Editing an antibody against nucleoid-associated protein J4F46_00670

The antibody covers a largely helical surface of nucleoid-associated protein J4F46_00670, where acidic side chains lie beside a patch of nonpolar ones. All structures and outcomes here are computed predictions, with nothing measured in an experiment.

Target sequence: MNRQKRRQAKRQQGKQQSQSQAQAHQPLAMLQKVQEELESLTVEGSAGGGVVKVVITGKQTVESVEIAPEAIEDLEMLQDLITAAVNDGLTKSQELASEKIGALTGGMNIPGLT

Starting antibody Fv: VH: DVQLQESGPGLVKPSQSLSLTCSVTGYSVSDLAYWNWIRQFPGNKLEWMGYIRFFGRTKYNPSLKNRVSITRDTSKNQFFLKLNSVTAEDTARYYCTRTFLGKRYWGQGTLVTVSA VL: DIVMTQSQKFMSTSVGDRVSITCKASQNLKIIVAWYQQKPGQSPKLLIYSTSKRYTGVPDRFTGSGSGTDFTLTINNMKSEDLADYFCQQSSSGPFTFGAGTKLELK

In silico complex, binder last:
């Protein structure tokens, strides 16, 4: 083997290693950006035609609860309404996170990332 | 437009079980509501028997708890009353009703007579 | 169980009268009451829910009032079509018990 071909092979190997490290850092930085964005994004869960509404972040933290005055008089119905509204909001929050992370990963579902 | 229609046998023998169906239109029986059975005795006394509500949870009148069960079939949009070990004292008009936020909707009622 | 007592089983009245039908709860547990009208051969019809809220289509001559253990259905300017049985029901604590009813009759 001549010396010039070995030098070309070393250069290509070095470029591949640099590109691999840059490719790993870009997905990590983009994932961190998506995680920060999800903390500020919200969805609304609702039940009973809007009798109970909840605002839930993309990180599945409940931000607020609104309850129509007519629901306060019936505790058992109110419990059902709150449960349904929270579940609706949690589902929408999961869908939001999956959409944002799916755009990052080219549509592949990665367990544990959502 | 909500409609509730009771159906079932009009005559039941003592010691047997009474089984009634409520067919519902205008709402799903899995919707957020109480789906009740209420009966009216001769002499007009009304008795709440129990309900099935959202998530399939039930509550029964304690005086009937060991004899009564309420179930539903969401695919047929129906809910059911079963009352075991009936006597002549269970002769009544049976109503199914929907309650949501205090607003109440009643079926027409079906007469059930318990007699030998 | 919360017992709902309608002390008057029958009430004689005349067209144009102001009629007051009472219902007393056996316990003060933030009782919320519904009122029903029932005519012969019909199912009960909701008049008042949440103690004082008139249901859709109910004439404004029907009013519900009360608190604690004492509740009243009032009919102002009674009409012949108002001759019926009237029931109260508590909806605050199961079992959701009914009063025995009050029948309005012509004098």
């Amino acid at each position: 083997m001549n010396r010039q071909k070995r030098r070309q092979a070393k250069r290509q190997q070095g470029k591949q290693q640099s590109q691999s490290q840059a490719q790993a850092h870009q997905p990590l930085a983009m994932l961190q950006k998506v995680q920060e964005e999800l903390e500020s994004l919200t969805v609304e869960g609702s039940a009973g035609g809007g009798v109970v509404k909840v605002v839930i972040t993309g990180k599945q933290t409940v931000e607020s609860v609104e309850i129509a005055p007519e629901a306060i008089e019936d505790l058992e119905m109110l419990q059902d309404l709150i449960t349904a509204a929270v579940n609706d909001g949690l589902t929408k929050s999961q869908e939001l996170a999956s959409e944002k992370i799916g755009a990052l990963t080219g549509g592949m579902n990665i367990p544990g990332l959502t | 437009d909500v409609q509730l229609q009771e159906s079932g046998p009009g005559l039941v023998k003592p010691s047997q079980s009474l089984s009634l169906t409520c067919s519902v239109t205008g709402y799903s029986v899995s919707d957020l509501a109480y789906w009740n059975w209420i009966r009216q005795f001769p002499g007009n006394k009304l008795e709440w028997m129990g309900y099935i509500r959202f998530f399939g949870r039930t509550k029964y009148n304690p005086s009937l708890k060991n004899r009564v069960s309420i179930t539903r079939d969401t695919s047929k949009n129906q809910f059911f009353l079963k009352l075991n070990s009936v006597t002549a004292e269970d002769t009544a008009r049976y109503y199914c009703t929907r309650t949501f936020l205090g607003k109440r909707y009643w079926g027409q009622g079906t007469l059930v007579t318990v007699s030998a | 169980d919360i017992v709902m007592t309608q002390s008057q089983k029958f009430m004689s009245t005349s067209v144009g009268d102001r009629v007051s039908i009472t219902c007393k709860a056996s316990q003060n547990l933030k009782i919320i009451v519904a009122w029903y009208q029932q005519k012969p051969g019909q199912s009960p019809k909701l008049l008042i829910y949440s103690t004082s809220k008139r249901y859709t289509g109910v004439p404004d001559r029907f009013t519900g009032s009360g608190s604690g253990t004492d509740f009243t259905l009032t009919i102002n300017n009674m009409k012949s079509e108002d001759l019926a049985d009237y029931f109260c029901q508590q909806s605050s604590s199961g079992p959701f018990t009914f009063g025995a009813g009050t029948k309005l009759e012509l004098k």

H: and L: mark the antibody's heavy and light chains, and residues without a prefix belong to the target. Numbering runs sequentially along each chain. Each variant is made from the running best and compared with it.

H:L101, in CDR-H3, rests against V51, E70 and A71. What does the bulkier H:L101W do? It scores below the starting design. No reliable bound structure emerges, so the new contacts are unknown, but tryptophan may be too large for the space leucine fills.

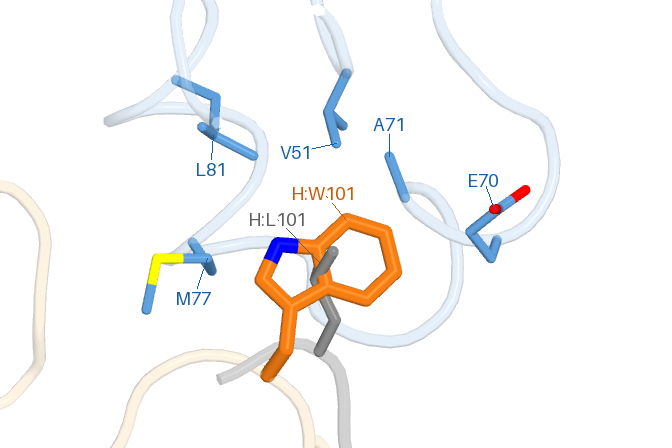
H:L101W near V51, E70, A71, M77 and L81, with the old side chain gray, the new one orange and target residues blue. Each close-up shows one of several predicted models, with close polar atoms joined by dashes; the text follows the consensus of the predictions, so the two can differ.

H:Y51, in CDR-H2, hydrogen-bonds to E76. How does H:Y51L fare? The edit is expected to hurt. Leucine has no hydroxyl to offer and makes no lasting target contact. H:Y34 also loses D74 and L:I32 loses E73, while H:L32 and H:L101 pick up M77. The tyrosine probably helps seat the antibody against the acidic residues.

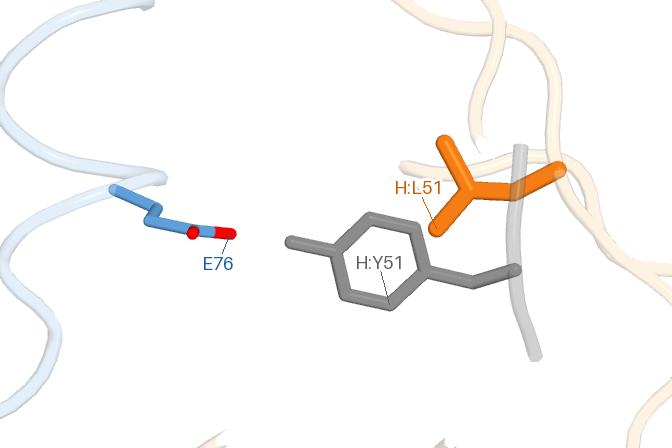
H:Y51L beside E76.

H:F54, in CDR-H2, lies against D80 and A84. Does H:F54I change the prediction? The variant scores about level with the running best. Isoleucine keeps D80 and gives up A84, suggesting that the ring's extra reach adds little.

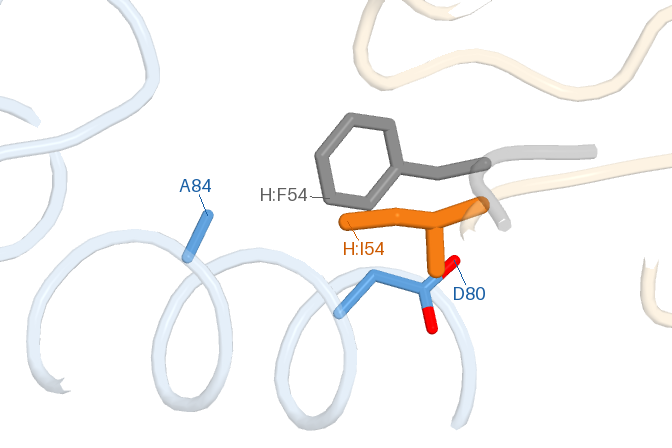
H:F54I with D80 and A84.

H:Y34, in CDR-H1, hydrogen-bonds to D74 and the M77 backbone and presses against D74, E76 and M77. What follows from H:Y34D? The variant is predicted to bind more weakly. The tyrosine's contacts vanish, and aspartate puts a negative charge near D74. L:I32 also loses E73. A new salt bridge from H:R53 to E76 and packing of H:F100 on V51 apparently cannot make up for the missing ring and the likely repulsion.

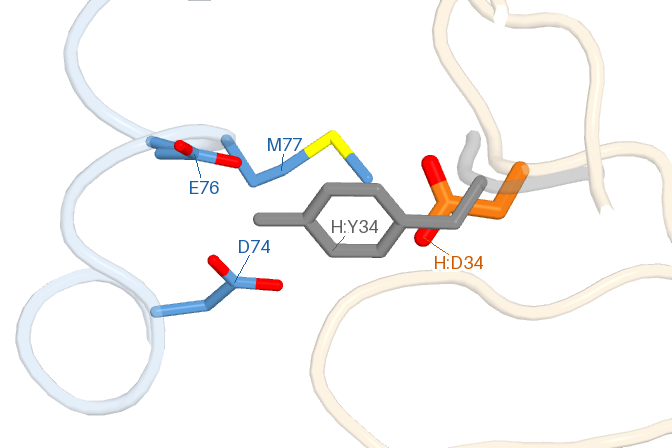
H:Y34D among D74, E76 and M77.

H:R53, in CDR-H2, forms a salt bridge with D80 and a hydrogen bond to the E76 backbone. What is the effect of H:R53H? It brings a large predicted loss. The complex cannot be modelled with confidence, but histidine is shorter and mostly uncharged, so it plausibly fails to replace arginine's pairing with D80.

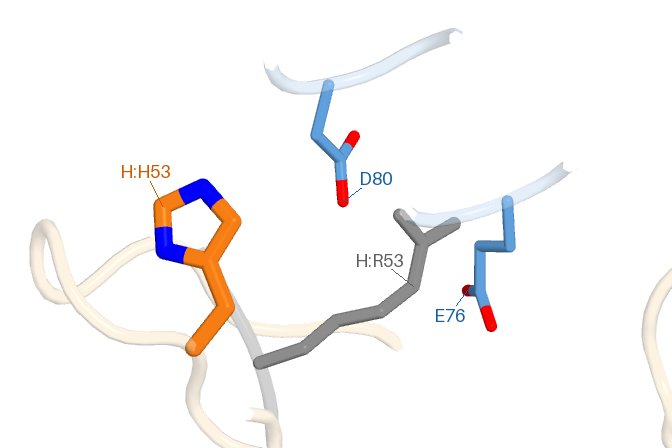
H:R53H near E76 and D80.

L:S50, in CDR-L2, hydrogen-bonds to E73. How does L:S50H compare? The score hardly moves. Histidine leans on E73 without the hydrogen bond, and one modest contact seems to substitute for another.

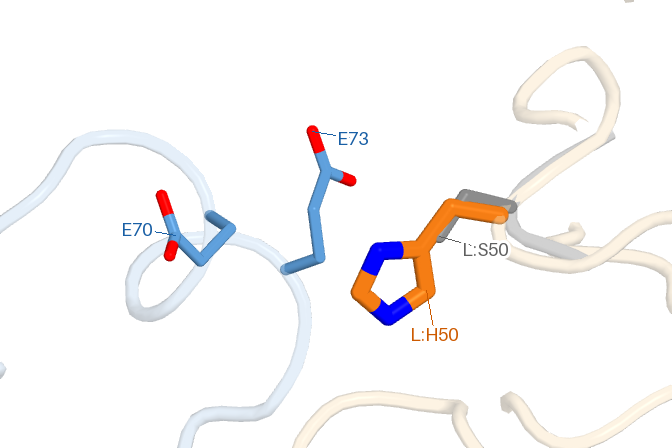
L:S50H with E70 and E73.

L:G94, in CDR-L3, has no consistent contact with the target. What happens with L:G94K? The variant scores above the starting design and becomes the running best, so L:K94 is carried forward. Lysine forms a salt bridge with E76. The likely benefit is a long, positive side chain reaching an acid from a position that previously offered nothing.

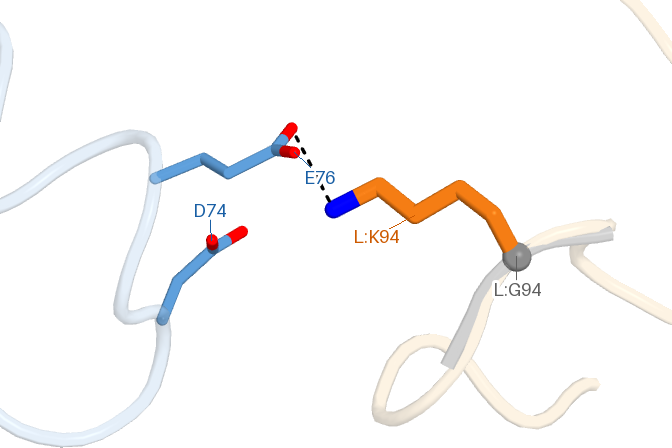
L:G94K near D74 and E76.

In the running best, H:Y34 both packs against and hydrogen-bonds to D74 and M77, the latter through its backbone. What about H:Y34S? It is inferior by the score. Serine only grazes M77, although H:L32, H:R53 and H:F55 gain contacts nearby. Since a neutral replacement also loses, repulsion need not be the whole story for aspartate: the reach and packing of tyrosine probably matter in their own right.

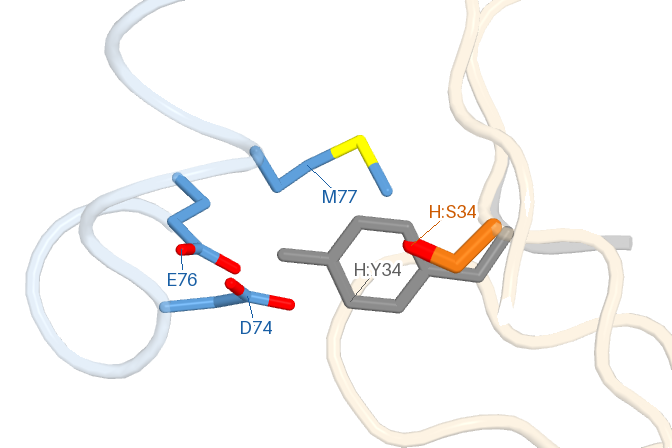
H:Y34S alongside D74, E76 and M77.

H:R53 now rests on E76 while keeping its salt bridge to D80. Where does H:R53Q land? It scores far below the running best. Glutamine scarcely reaches D80, H:Y34 trades D74 for D80 and the E76 backbone, and H:K59 loses its salt bridge to E76. Arginine's charge and length seem to hold the surrounding network in place.

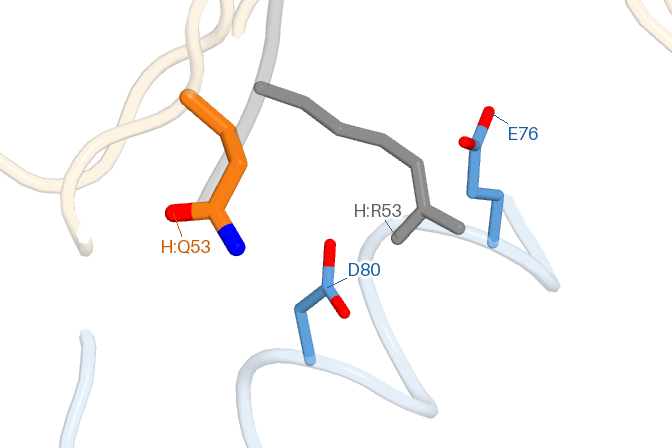
H:R53Q with E76 and D80.

H:A33, in CDR-H1, just brushes M77. What does H:A33T bring? The result is a predicted loss. Threonine brushes M77 just as lightly, and H:L32 gains contact with A84, so the contacts do not explain it. A branched side chain might disturb the loop next to H:Y34.

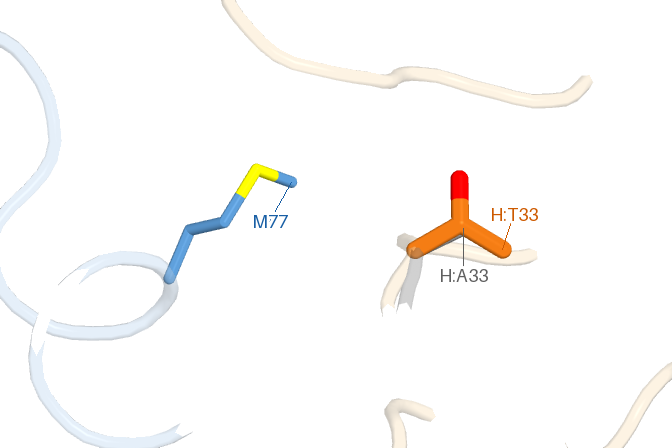
H:A33T next to M77.

With H:R53 lying against E76 and paired with D80, how does the charge reversal H:R53D fare? It is expected to hurt. Aspartate sits near the like-charged D80, and H:Y34 loses D74 and its hydrogen bond to M77, while H:F55 gains D80 and H:F100 gains V51. Every replacement so far removes the positive charge, the likeliest shared cause. The contacts do not show why aspartate costs less than histidine or glutamine.

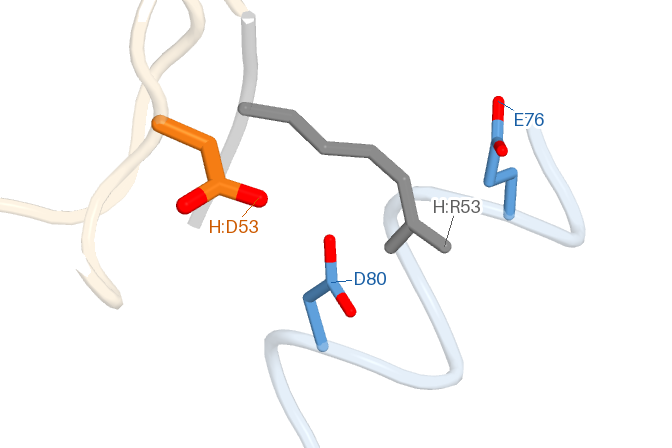
H:R53D near E76 and D80.

H:S30, in CDR-H1, makes no regular target contact. Does H:S30D matter? The prediction is essentially unchanged. Aspartate also stays clear of the target, although H:L32 gains A84 and H:F54 gains T83. A negative charge is presumably tolerated here because it is remote from the target's acids.

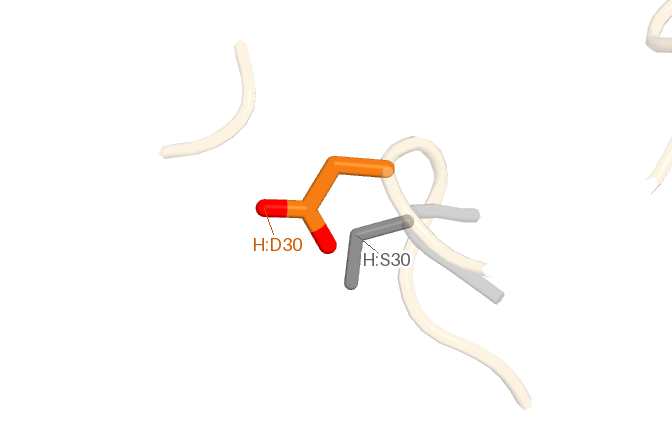
H:S30D, with no target residue close enough to draw.

L:I32, in CDR-L1, sits against E73. What comes of L:I32L? The two designs score alike. Leucine touches D74 as well as E73, but extra nonpolar contact with a charged residue probably offers little.

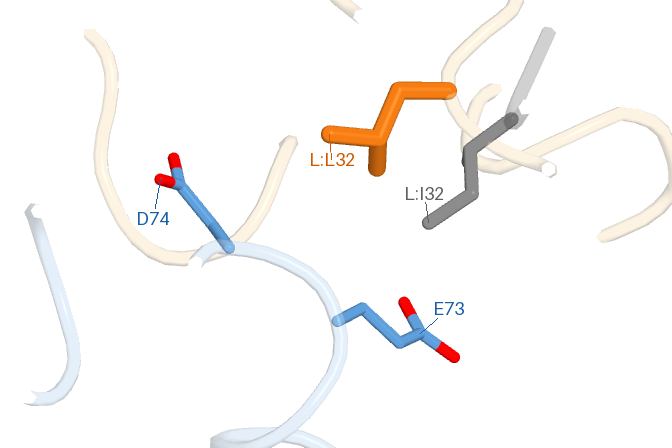
L:I32L with E73 and D74.

H:L32, in CDR-H1, packs against D80 and L81. How does H:L32S perform? It is expected neither to help nor to hurt. Serine keeps only L81, and the salt bridge from H:K59 to E76 disappears. Neither leucine's bulk nor that bridge appears essential.

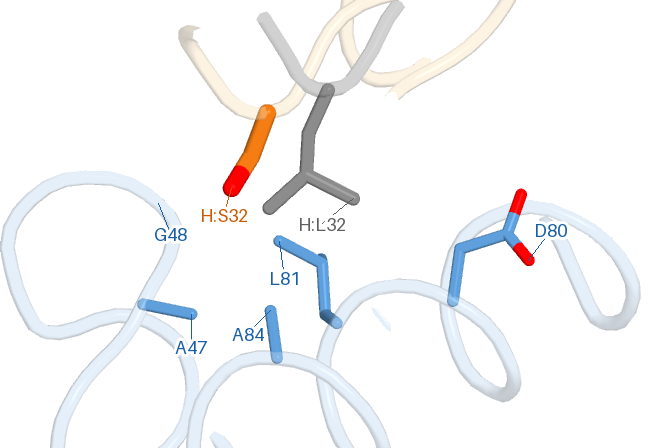
H:L32S among A47, G48, D80, L81 and A84.

H:F54 still contacts D80 and A84. What does adding a hydroxyl through H:F54Y do? The variant scores on a par with the running best. Tyrosine touches T83 too but makes no hydrogen bond to the target. Together with isoleucine, this suggests a position that accepts various sizeable side chains.

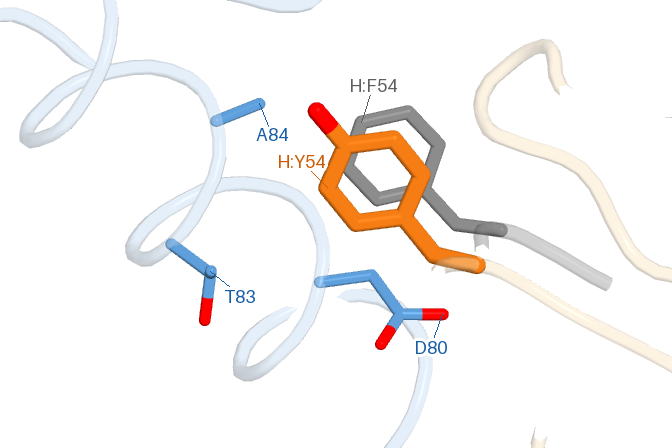
H:F54Y with D80, T83 and A84.

L:S50 retains its hydrogen bond to E73. What is predicted for L:S50R? There is no clear gain or loss. Arginine forms a salt bridge with E73 and lies against both it and E70, while H:F54 gains T83. Serine, histidine and arginine all serve similarly, perhaps because water competes for this loop glutamate.

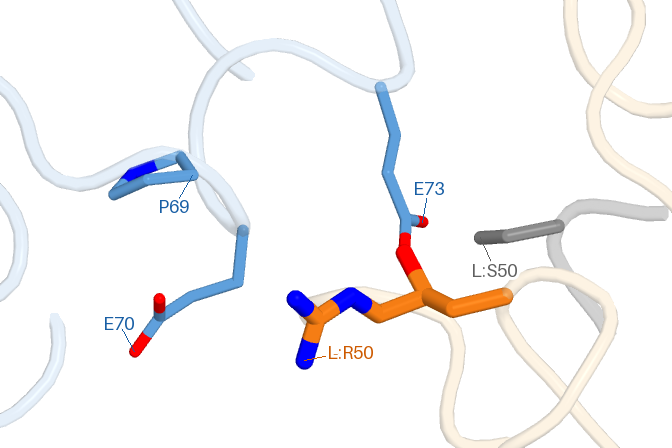
L:S50R near P69, E70 and E73.

H:R57, in CDR-H2, forms a salt bridge with D80. What is the result of H:R57H? Predicted binding stays much the same. Histidine has no stable target contact, so the bridge seems dispensable, possibly because H:R53 still pairs with D80. The same substitution can thus have very different effects at arginines that share a partner.

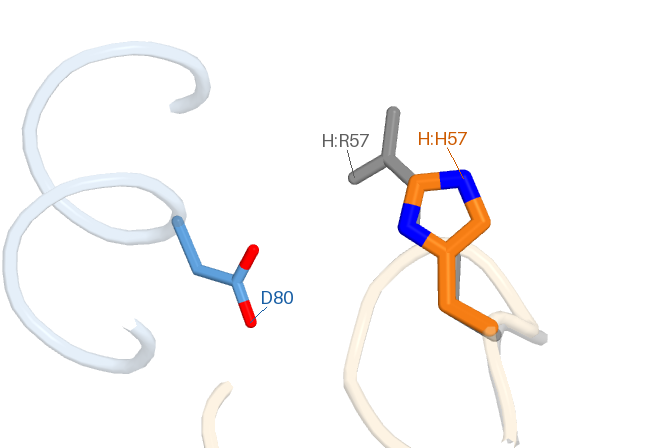
H:R57H near D80.

H:L32 remains against D80 and L81. How does H:L32V compare? The variant is predicted to bind much more tightly and becomes the running best. Valine keeps the same partners, and contact with T83 passes from H:F55 to H:F54, which hardly explains so large a gain. Since serine makes no difference, shrinking the residue is not enough. A compact, branched, nonpolar side chain may fit more snugly or steady the loop.

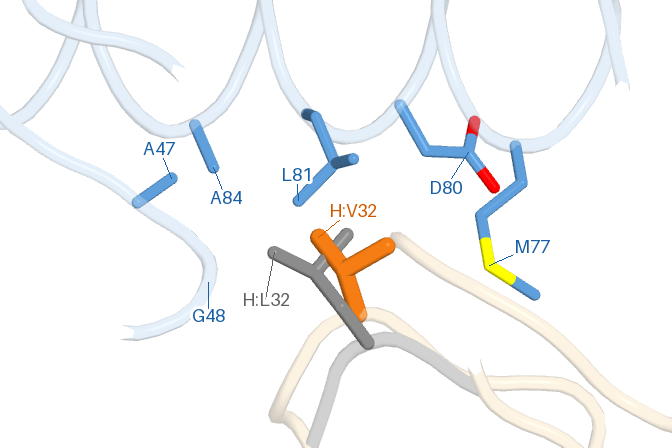
H:L32V among A47, G48, M77, D80, L81 and A84.

The best design overall carries L:G94K and H:L32V. It scores far above the start, and its interface is modelled with confidence.

Final antibody Fv: VH: DVQLQESGPGLVKPSQSLSLTCSVTGYSVSDVAYWNWIRQFPGNKLEWMGYIRFFGRTKYNPSLKNRVSITRDTSKNQFFLKLNSVTAEDTARYYCTRTFLGKRYWGQGTLVTVSA VL: DIVMTQSQKFMSTSVGDRVSITCKASQNLKIIVAWYQQKPGQSPKLLIYSTSKRYTGVPDRFTGSGSGTDFTLTINNMKSEDLADYFCQQSSSKPFTFGAGTKLELK

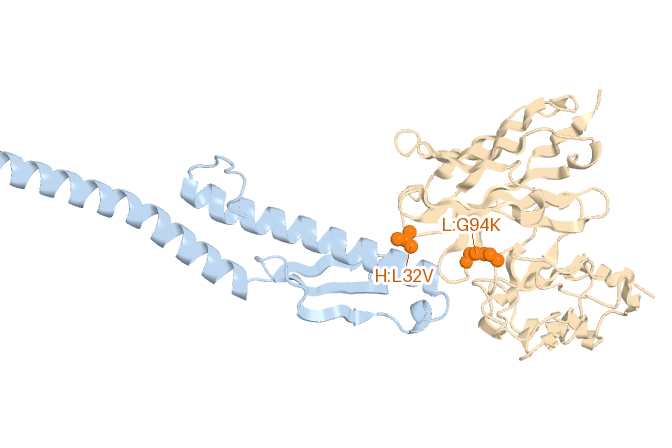
The final complex, with the target pale blue, the antibody pale orange and the side chains of H:L32V and L:G94K as orange spheres.

For this target, the predictions favor well-placed positive charges and hydrogen-bond donors against D74, E76 and D80. H:R53 is the most sensitive position tested, and it bridges both E76 and D80 in the final model. L:K94 adds a salt bridge to E76, H:Y51 donates a hydrogen bond to it, and H:Y34 spans D74 and M77 with its ring and hydroxyl.

On the nonpolar patch, the predictions favor moderate size: H:V32 against L81 and neighboring D80, H:L101 against V51, A71 and M77, and the small H:A33. H:F100 covers G48, M77 and L81, though no edit tests it. H:S30, H:F54, H:R57, L:I32 and L:S50 tolerate the replacements tried, so an added contact or salt bridge does not guarantee a predicted gain. The changes to avoid are removing the charge of H:R53, replacing H:Y34 or H:Y51 with shorter side chains, enlarging H:A33 or H:L101, and placing an acid next to D74 or D80.